The site on this target asks a small binder to do two unlike things at once. One part is a loop that exposes aromatic side chains beside glycine, proline and an acid. The other is a helix surface where acids sit close to an arginine. Nonpolar cover suits the first part and charge matching suits the second, and the two lie close enough that a single strand of the binder can touch both.

The target is a DUF4157 domain-containing protein from an unclassified Elusimicrobiota bacterium, and the binder is a minibinder of 63 residues. Every effect on binding described here is a prediction read from modelled structures; nothing has been measured.

Target sequence: MKILLSLFLLSTPAAAAQQSARLSFDPACVLSAVAFAMNVGVQPAVALPRIRTQTETPLAEFQDAIEPQWGFRPDVFTNAYVPDARTIFLLDEAEYYAKHGASIDDSLAHELIHYIQVRYKGLTMKEFTEWEEAEARQFQIWFRDHYVNGTPPPGAPVCSKTN
Starting binder sequence: MRYKLKLLSTGVFLALDEDGEYYEALRKDDDDDLDNLIPDDFEFKRIEVKKDIAENYSFSYEI

In the starting model, binder strand 1 runs across both parts of the site. K6 hydrogen-bonds to the backbone of target F128, L7 packs against target E133, L8 covers target W70 and F72, and S9 contacts W70, T78 and N79. V12 on strand 2 adds cover on W70 and T78. Around the target's loop, binder E24 and K45 both meet D75, while I47 and V49 lie on F72. Binder D29 pairs with K99, D30 sits by Y96 and H100, L34 packs on R137, K50 pairs with E67, and I53 rests on G71. Each trial below modifies the best design so far, called the reference.

The first trial combines E24->Q/K45->Q/V49->M, and the model finds the result more likely to bind. In the reference, E24 hydrogen-bonds to the backbone of D75 but also brings a like charge near that acid. Q24 keeps the backbone bond and adds one to the D75 side chain. Q45 gives up a salt bridge with D75, and M49 stays packed on G71 and F72. Relief of the charge clash at position 24 is a plausible reason, though the three substitutions are not separated. All three carry forward into the new reference.

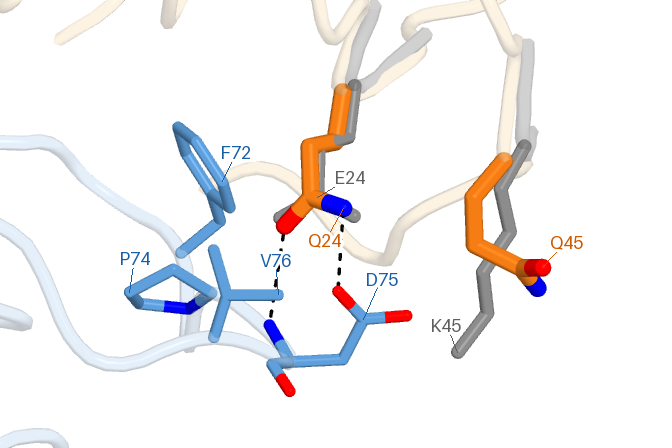
E24->Q and K45->Q near target F72, P74, D75 and V76, with old side chains in gray, new ones in orange and target residues in blue. Only one of the repeated predictions is pictured each time, with dashes for its possible hydrogen bonds; a bond that most other predictions lack is treated as absent in the text.

The next trial tests V12->N/K28->Q/D30->E. The combination is computed to be strongly unfavorable, and the reference stands. V12 had covered W70 and T78, and D30 had packed on and hydrogen-bonded to H100, with K28 only grazing K99. The model cannot place any of the three new side chains with confidence, so there are no new contacts to compare. A polar N where a nonpolar side chain covered an aromatic one may contribute.

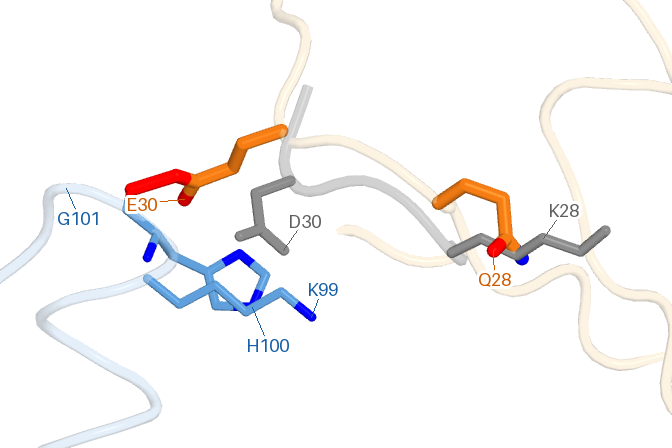
D30->E and K28->Q near target K99, H100 and G101.

Q24->R/I47->V/M49->F follows, and by the model this variant is much less likely to bind. It is not kept. R24 forms a salt bridge with D75 in place of the hydrogen bonds, while V47 and F49 hold the same aromatic and glycine neighbors as before. L34 regains its packing on R137, but D30 loses its hydrogen bond to H100. The contacts do not account for so large a drop, and an opposite charge facing D75 is evidently not enough to rescue the set.

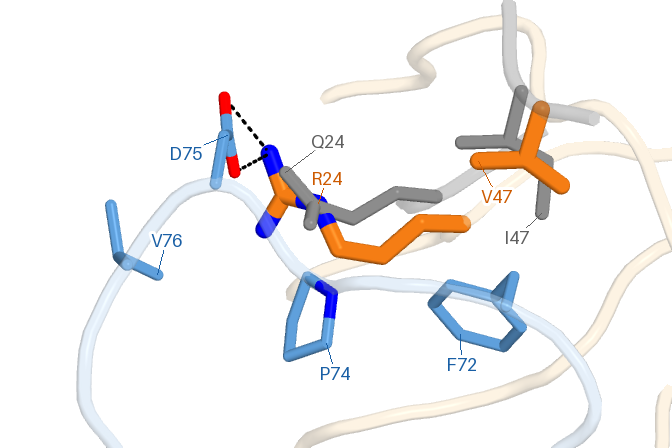
Q24->R and I47->V near target F72, P74, D75 and V76.

A trial of L8->W/D30->Y/I53->L is computed to be highly unfavorable, leaving the reference unchanged. W8 still covers W70 and F72, as L8 did. Y30 still packs on H100, now with a hydrogen bond from its own backbone. The visible loss is on the binder's helix, where I53 packed on G71 and L53 makes only slight contact with P68, G71 and K126. That weakened nonpolar contact may be part of the cause.

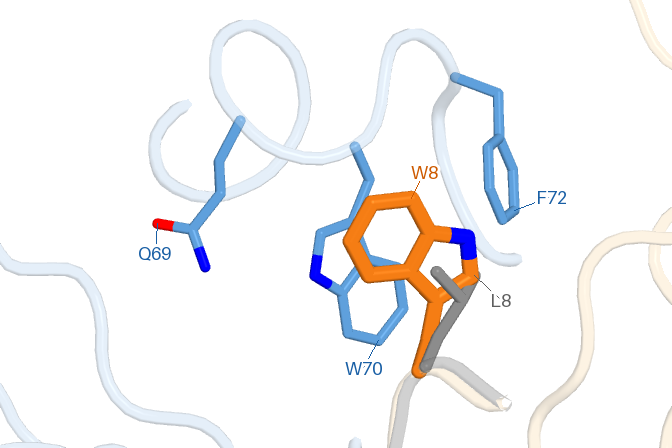
L8->W near target Q69, W70 and F72.

With L7->E/L34->F, the design becomes more likely to bind, by the model, and both substitutions enter the reference. L7 had packed its nonpolar side chain on E133. E7 instead forms a salt bridge with R137, at the price of a like charge near E133. F34 packs on R137, which L34 had scarcely touched. The new charge pairing with R137 probably helps, but the trial does not divide the gain between the two positions.

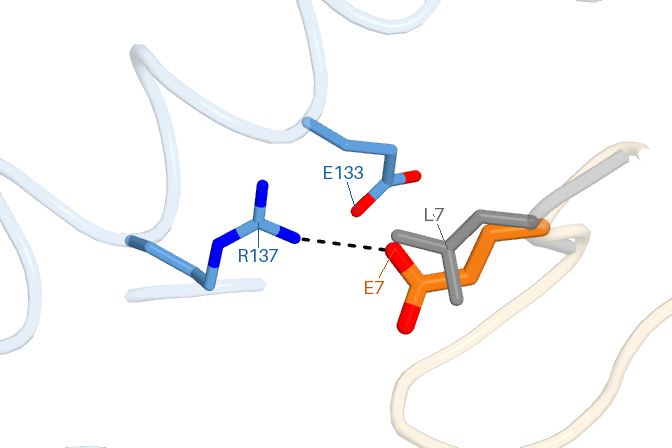
L7->E near target E133 and R137.

E7->Q/D30->V leaves predicted binding about where it was, so the reference is retained. Q7 replaces the salt bridge with a hydrogen bond to R137 and packs on E133. V30 still packs on H100 and adds a backbone hydrogen bond to it. Elsewhere, I53 loses its packing on P68 and S60 its hydrogen bond to E130. A neutral polar side chain may serve at position 7 because it still engages R137 without repelling E133.

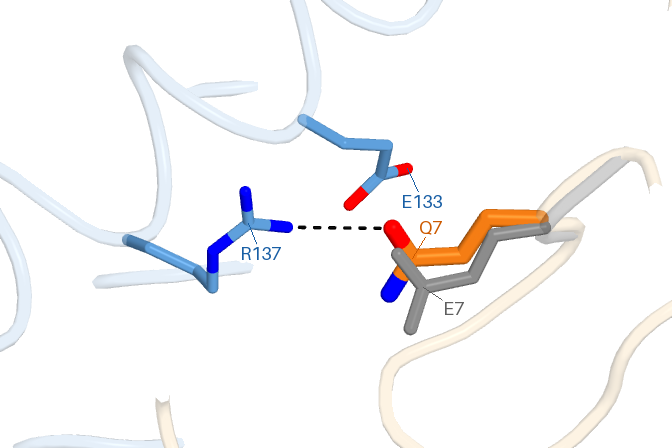
E7->Q near target E133 and R137.

The trial of S9->Y/L14->A is less likely to bind, by the model, and is set aside. Y9 gathers far more contact than S9 had, packing on W70, T78, N79, L91 and Y96 and hydrogen-bonding to N79 and Y96. Meanwhile V12 comes away from W70 and T78, and A14 hardly meets F72, which L14 had covered. The larger side chain at position 9 may cost more in displaced nonpolar cover than it brings.

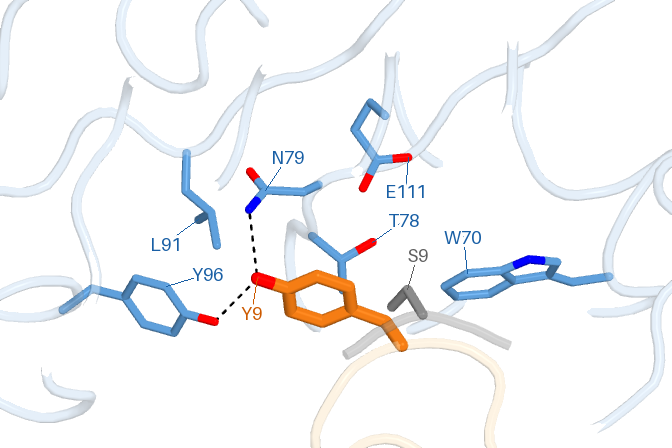
S9->Y near target W70, T78, N79, L91, Y96 and E111.

K6->F/D30->Y/E48->M comes next and is computed to be very unfavorable; none of it is kept. K6 had hydrogen-bonded to the backbone of F128, whereas F6 packs on T129. Y30 packs on H100 just as D30 did, and position 48 makes only marginal contact with G71 and F72 either way. Q24 also loses its bond to the D75 side chain. The nonpolar F6 cannot replace the side-chain hydrogen bond of K6, which is one likely contributor.

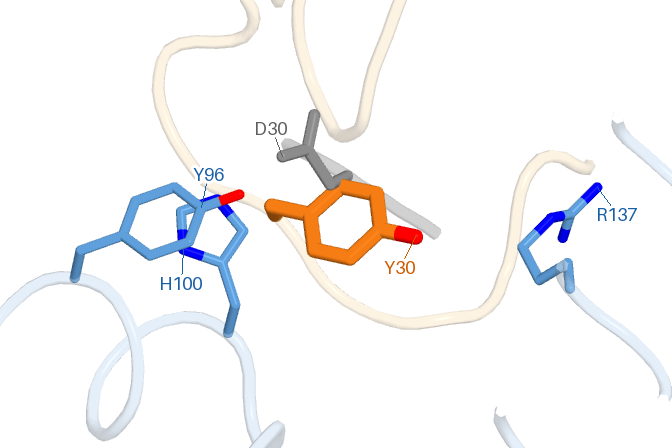
D30->Y near target Y96, H100 and R137.

In the trial of E7->S/S9->H/Q24->E, predicted binding falls steeply, and the reference holds. S7 loses the salt bridge with R137 and has little contact with E133. H9 leaves W70 and T78 for N79, H110 and E111, and E24 brings back the like charge beside D75. The whole binder shifts on the target, and V12, L26 and F34 each lose packing. Loss of charge pairing at position 7 may matter, but the shift blurs any single cause.

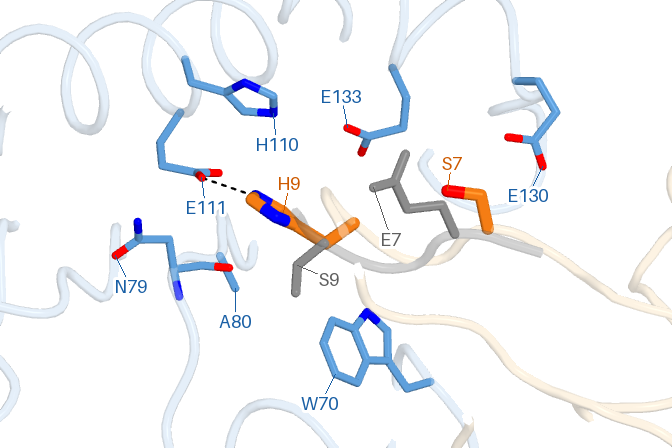
S9->H and E7->S near target W70, N79, A80, H110, E111, E130 and E133.

E7->K/E48->V makes the design much less likely to bind, by the model, and is dropped. K7 reverses the charge, so it pairs with E133 rather than R137. Binder D32 then takes up a salt bridge with R137, while F34 loses its packing there and Y57 its hydrogen bond to the backbone of Q69. V48 remains as marginal as E48. A positive charge at position 7 probably suits the neighboring R137 poorly, even with E133 satisfied.

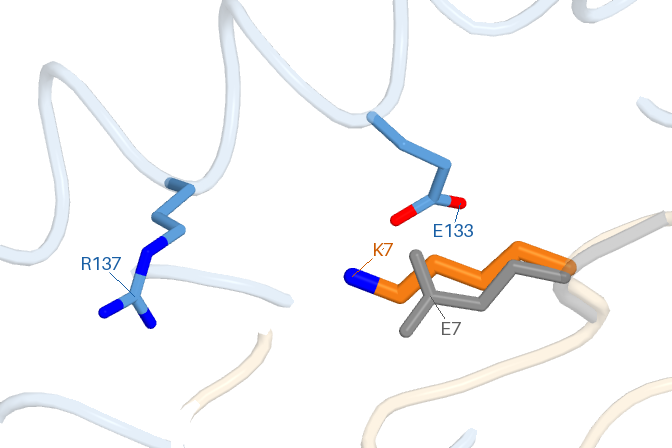
E7->K near target E133 and R137.

For Q24->L/D32->N, the computed outcome is essentially level with the reference, which therefore stays. L24 keeps its packing on F72 but gives up both hydrogen bonds to D75, and N32 has no steady contact where D32 had only brushed R137 and I141. S9 exchanges its bond to T78 for one to the backbone of N79, and L14 leaves F72. Since L24, like Q24, is uncharged, avoiding a negative charge near D75 may count for more than the hydrogen bonds.

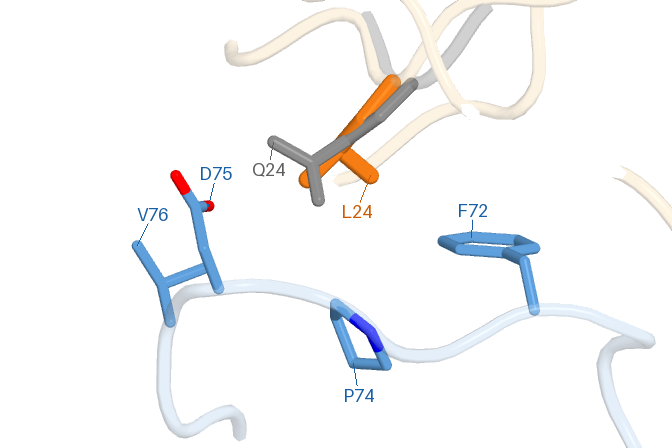
Q24->L near target F72, P74, D75 and V76.

The trial with L8->F/L14->F/I47->V is computed to be unfavorable, and the reference is unchanged. F8 still covers W70 and F72, and F14 and V47 still pack on F72. S9 even gains a hydrogen bond to the backbone of N79. The listed contacts therefore do not explain the decline; adding aromatic rings beside the target's own is no improvement here.

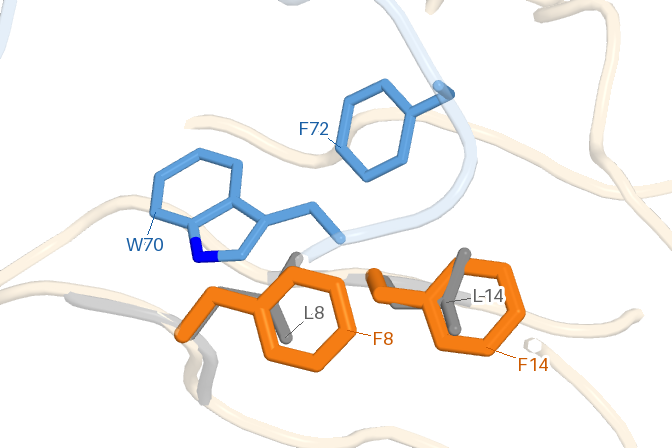
L8->F and L14->F near target W70 and F72.

Next, E48->Y/K50->Y/I53->S is judged far less likely to bind, and is not carried forward. K50 had packed on E67 and G71 and shared a backbone-to-backbone hydrogen bond with G71, while I53 had packed on P68 and G71. None of the new side chains is placed confidently, so their contacts cannot be read. Putting a small polar S where a nonpolar I had packed is a reasonable suspect.

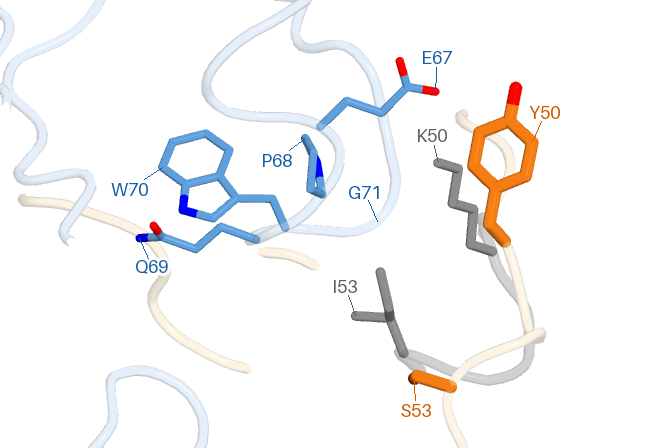
K50->Y and I53->S, laid onto the earlier design's pose, near target E67, P68, Q69, W70 and G71.

E7->L/L8->V/M49->Q also proves strongly unfavorable in the model, so the reference remains. L7 packs on F128 and E133 but has no charge to offer R137. V8 keeps W70 and F72 and adds a backbone hydrogen bond to W70. Q49 has no steady contact where M49 had covered G71 and F72. New hydrogen bonds from T10 and Y61 reach the target's helices without recovering the loss. The polar Q49 is probably a poor substitute for nonpolar cover on F72.

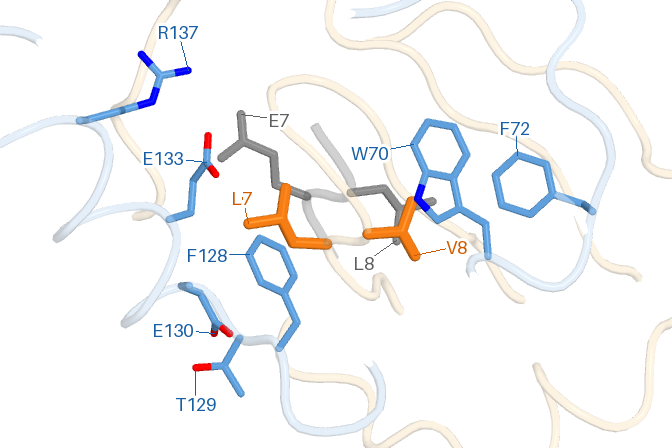
L8->V and E7->L near target W70, F72, F128, T129, E130, E133 and R137.

Substituting L8->Y/D30->G lowers predicted binding, and neither change is adopted. Y8 covers W70 and F72 as before and adds a hydrogen bond to the backbone of W70. G30 scarcely reaches H100, on which D30 had packed. S9 and Y57 pick up extra contacts. Having no side chain to lay against H100, G30 may account for some of the loss.

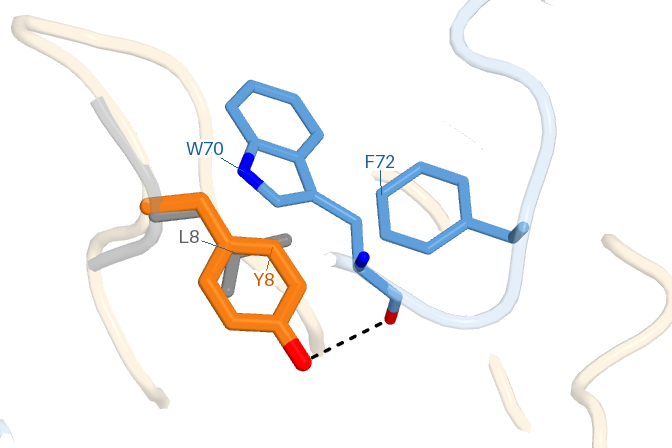
L8->Y near target W70 and F72.

By the model, V12->P/E48->Q is less likely to bind, and the reference is kept. P12 packs on W70 and T78 just as V12 did, and position 48 stays marginal. L14 loses F72, and Q24 loses its bond to the backbone of D75. Both losses also accompany Q24->L/D32->N, which costs nothing, so the contacts offer no clear explanation.

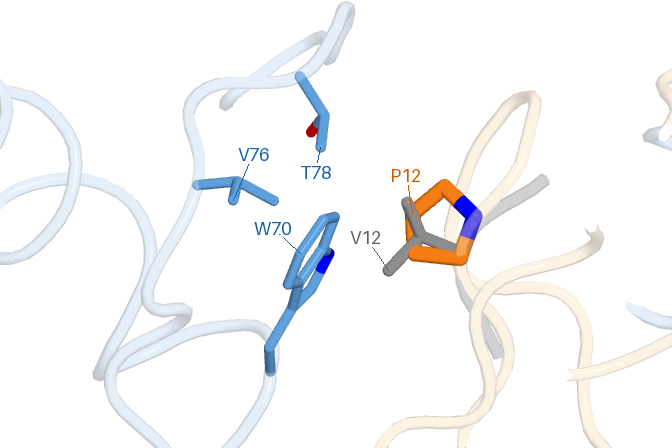
V12->P near target W70, V76 and T78.

The trial of E7->Y/V12->L/Y57->K is computed to be unfavorable as well, and is discarded. Y7 packs on E133 but loses the salt bridge with R137. L12 holds W70 and lets go of T78. K57 keeps the hydrogen bond to the backbone of Q69 and adds one to that of W70, so position 57 shows no contact loss. The missing charge pairing with R137 is a likely contributor.

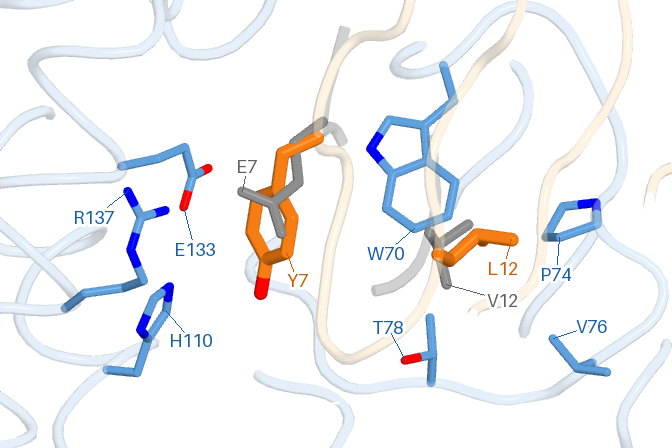
V12->L and E7->Y near target W70, P74, V76, T78, H110, E133 and R137.

E7->R/L14->T/F34->L is less likely to bind, by the model, and the reference again stays. R7 only skims E130, and its salt bridge partner R137 now carries the same charge as position 7. T14 hardly meets F72, and L34 grazes E130 instead of packing on R137. Like charge at position 7 probably contributes, alongside the smaller side chains at 14 and 34.

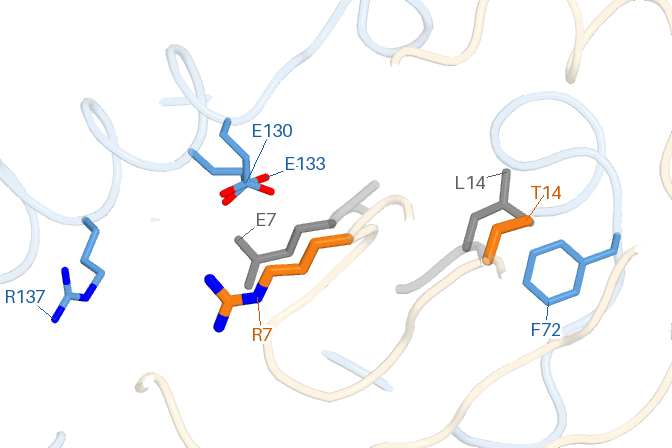
E7->R and L14->T near target F72, E130, E133 and R137.

The overall best design carries L7->E, E24->Q, L34->F, K45->Q and V49->M, and is predicted to be far more likely to bind than the starting design.

Final binder sequence: MRYKLKELSTGVFLALDEDGEYYQALRKDDDDDFDNLIPDDFEFQRIEMKKDIAENYSFSYEI

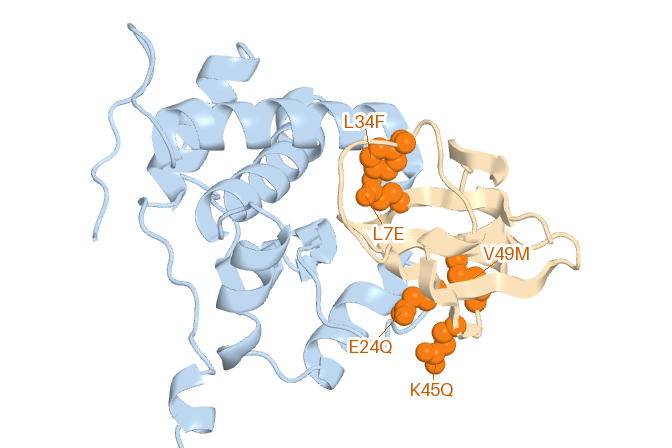
The whole final complex, with the target in pale blue, the binder in pale orange and the side chains that differ from the start as orange spheres.

What the predictions favor is a binder that treats the two parts of the site differently. Against the target's W70, G71 and F72, they favor nonpolar side chains of moderate size: L8, V12, L14, I47, M49 and I53. Larger, smaller or more polar replacements at these positions appear only in losing combinations, often with contacts intact, so the preference is consistent but not isolated.

Beside the target's R137, position 7 favors a side chain that can pair with the arginine. E does so by charge and Q by a hydrogen bond, with about equal predicted binding, whereas S, K, L, Y and R all occur in weaker variants. F34 supports the same arginine, although its own share is unknown. Near D75, an uncharged residue at position 24 is favored; Q and L come out level, E and R do not, and every one of these was tested alongside other substitutions.

At the edges, small S9 and the hydrogen-bonding K6 are worth keeping, since their replacements fall in weaker combinations. D30 tolerates V in one trial, but E, Y and G accompany losses. The main things to avoid are a negative charge facing D75, a positive charge facing R137, and polar side chains over the aromatic loop. Extra contacts alone are a poor guide, as S9->Y shows.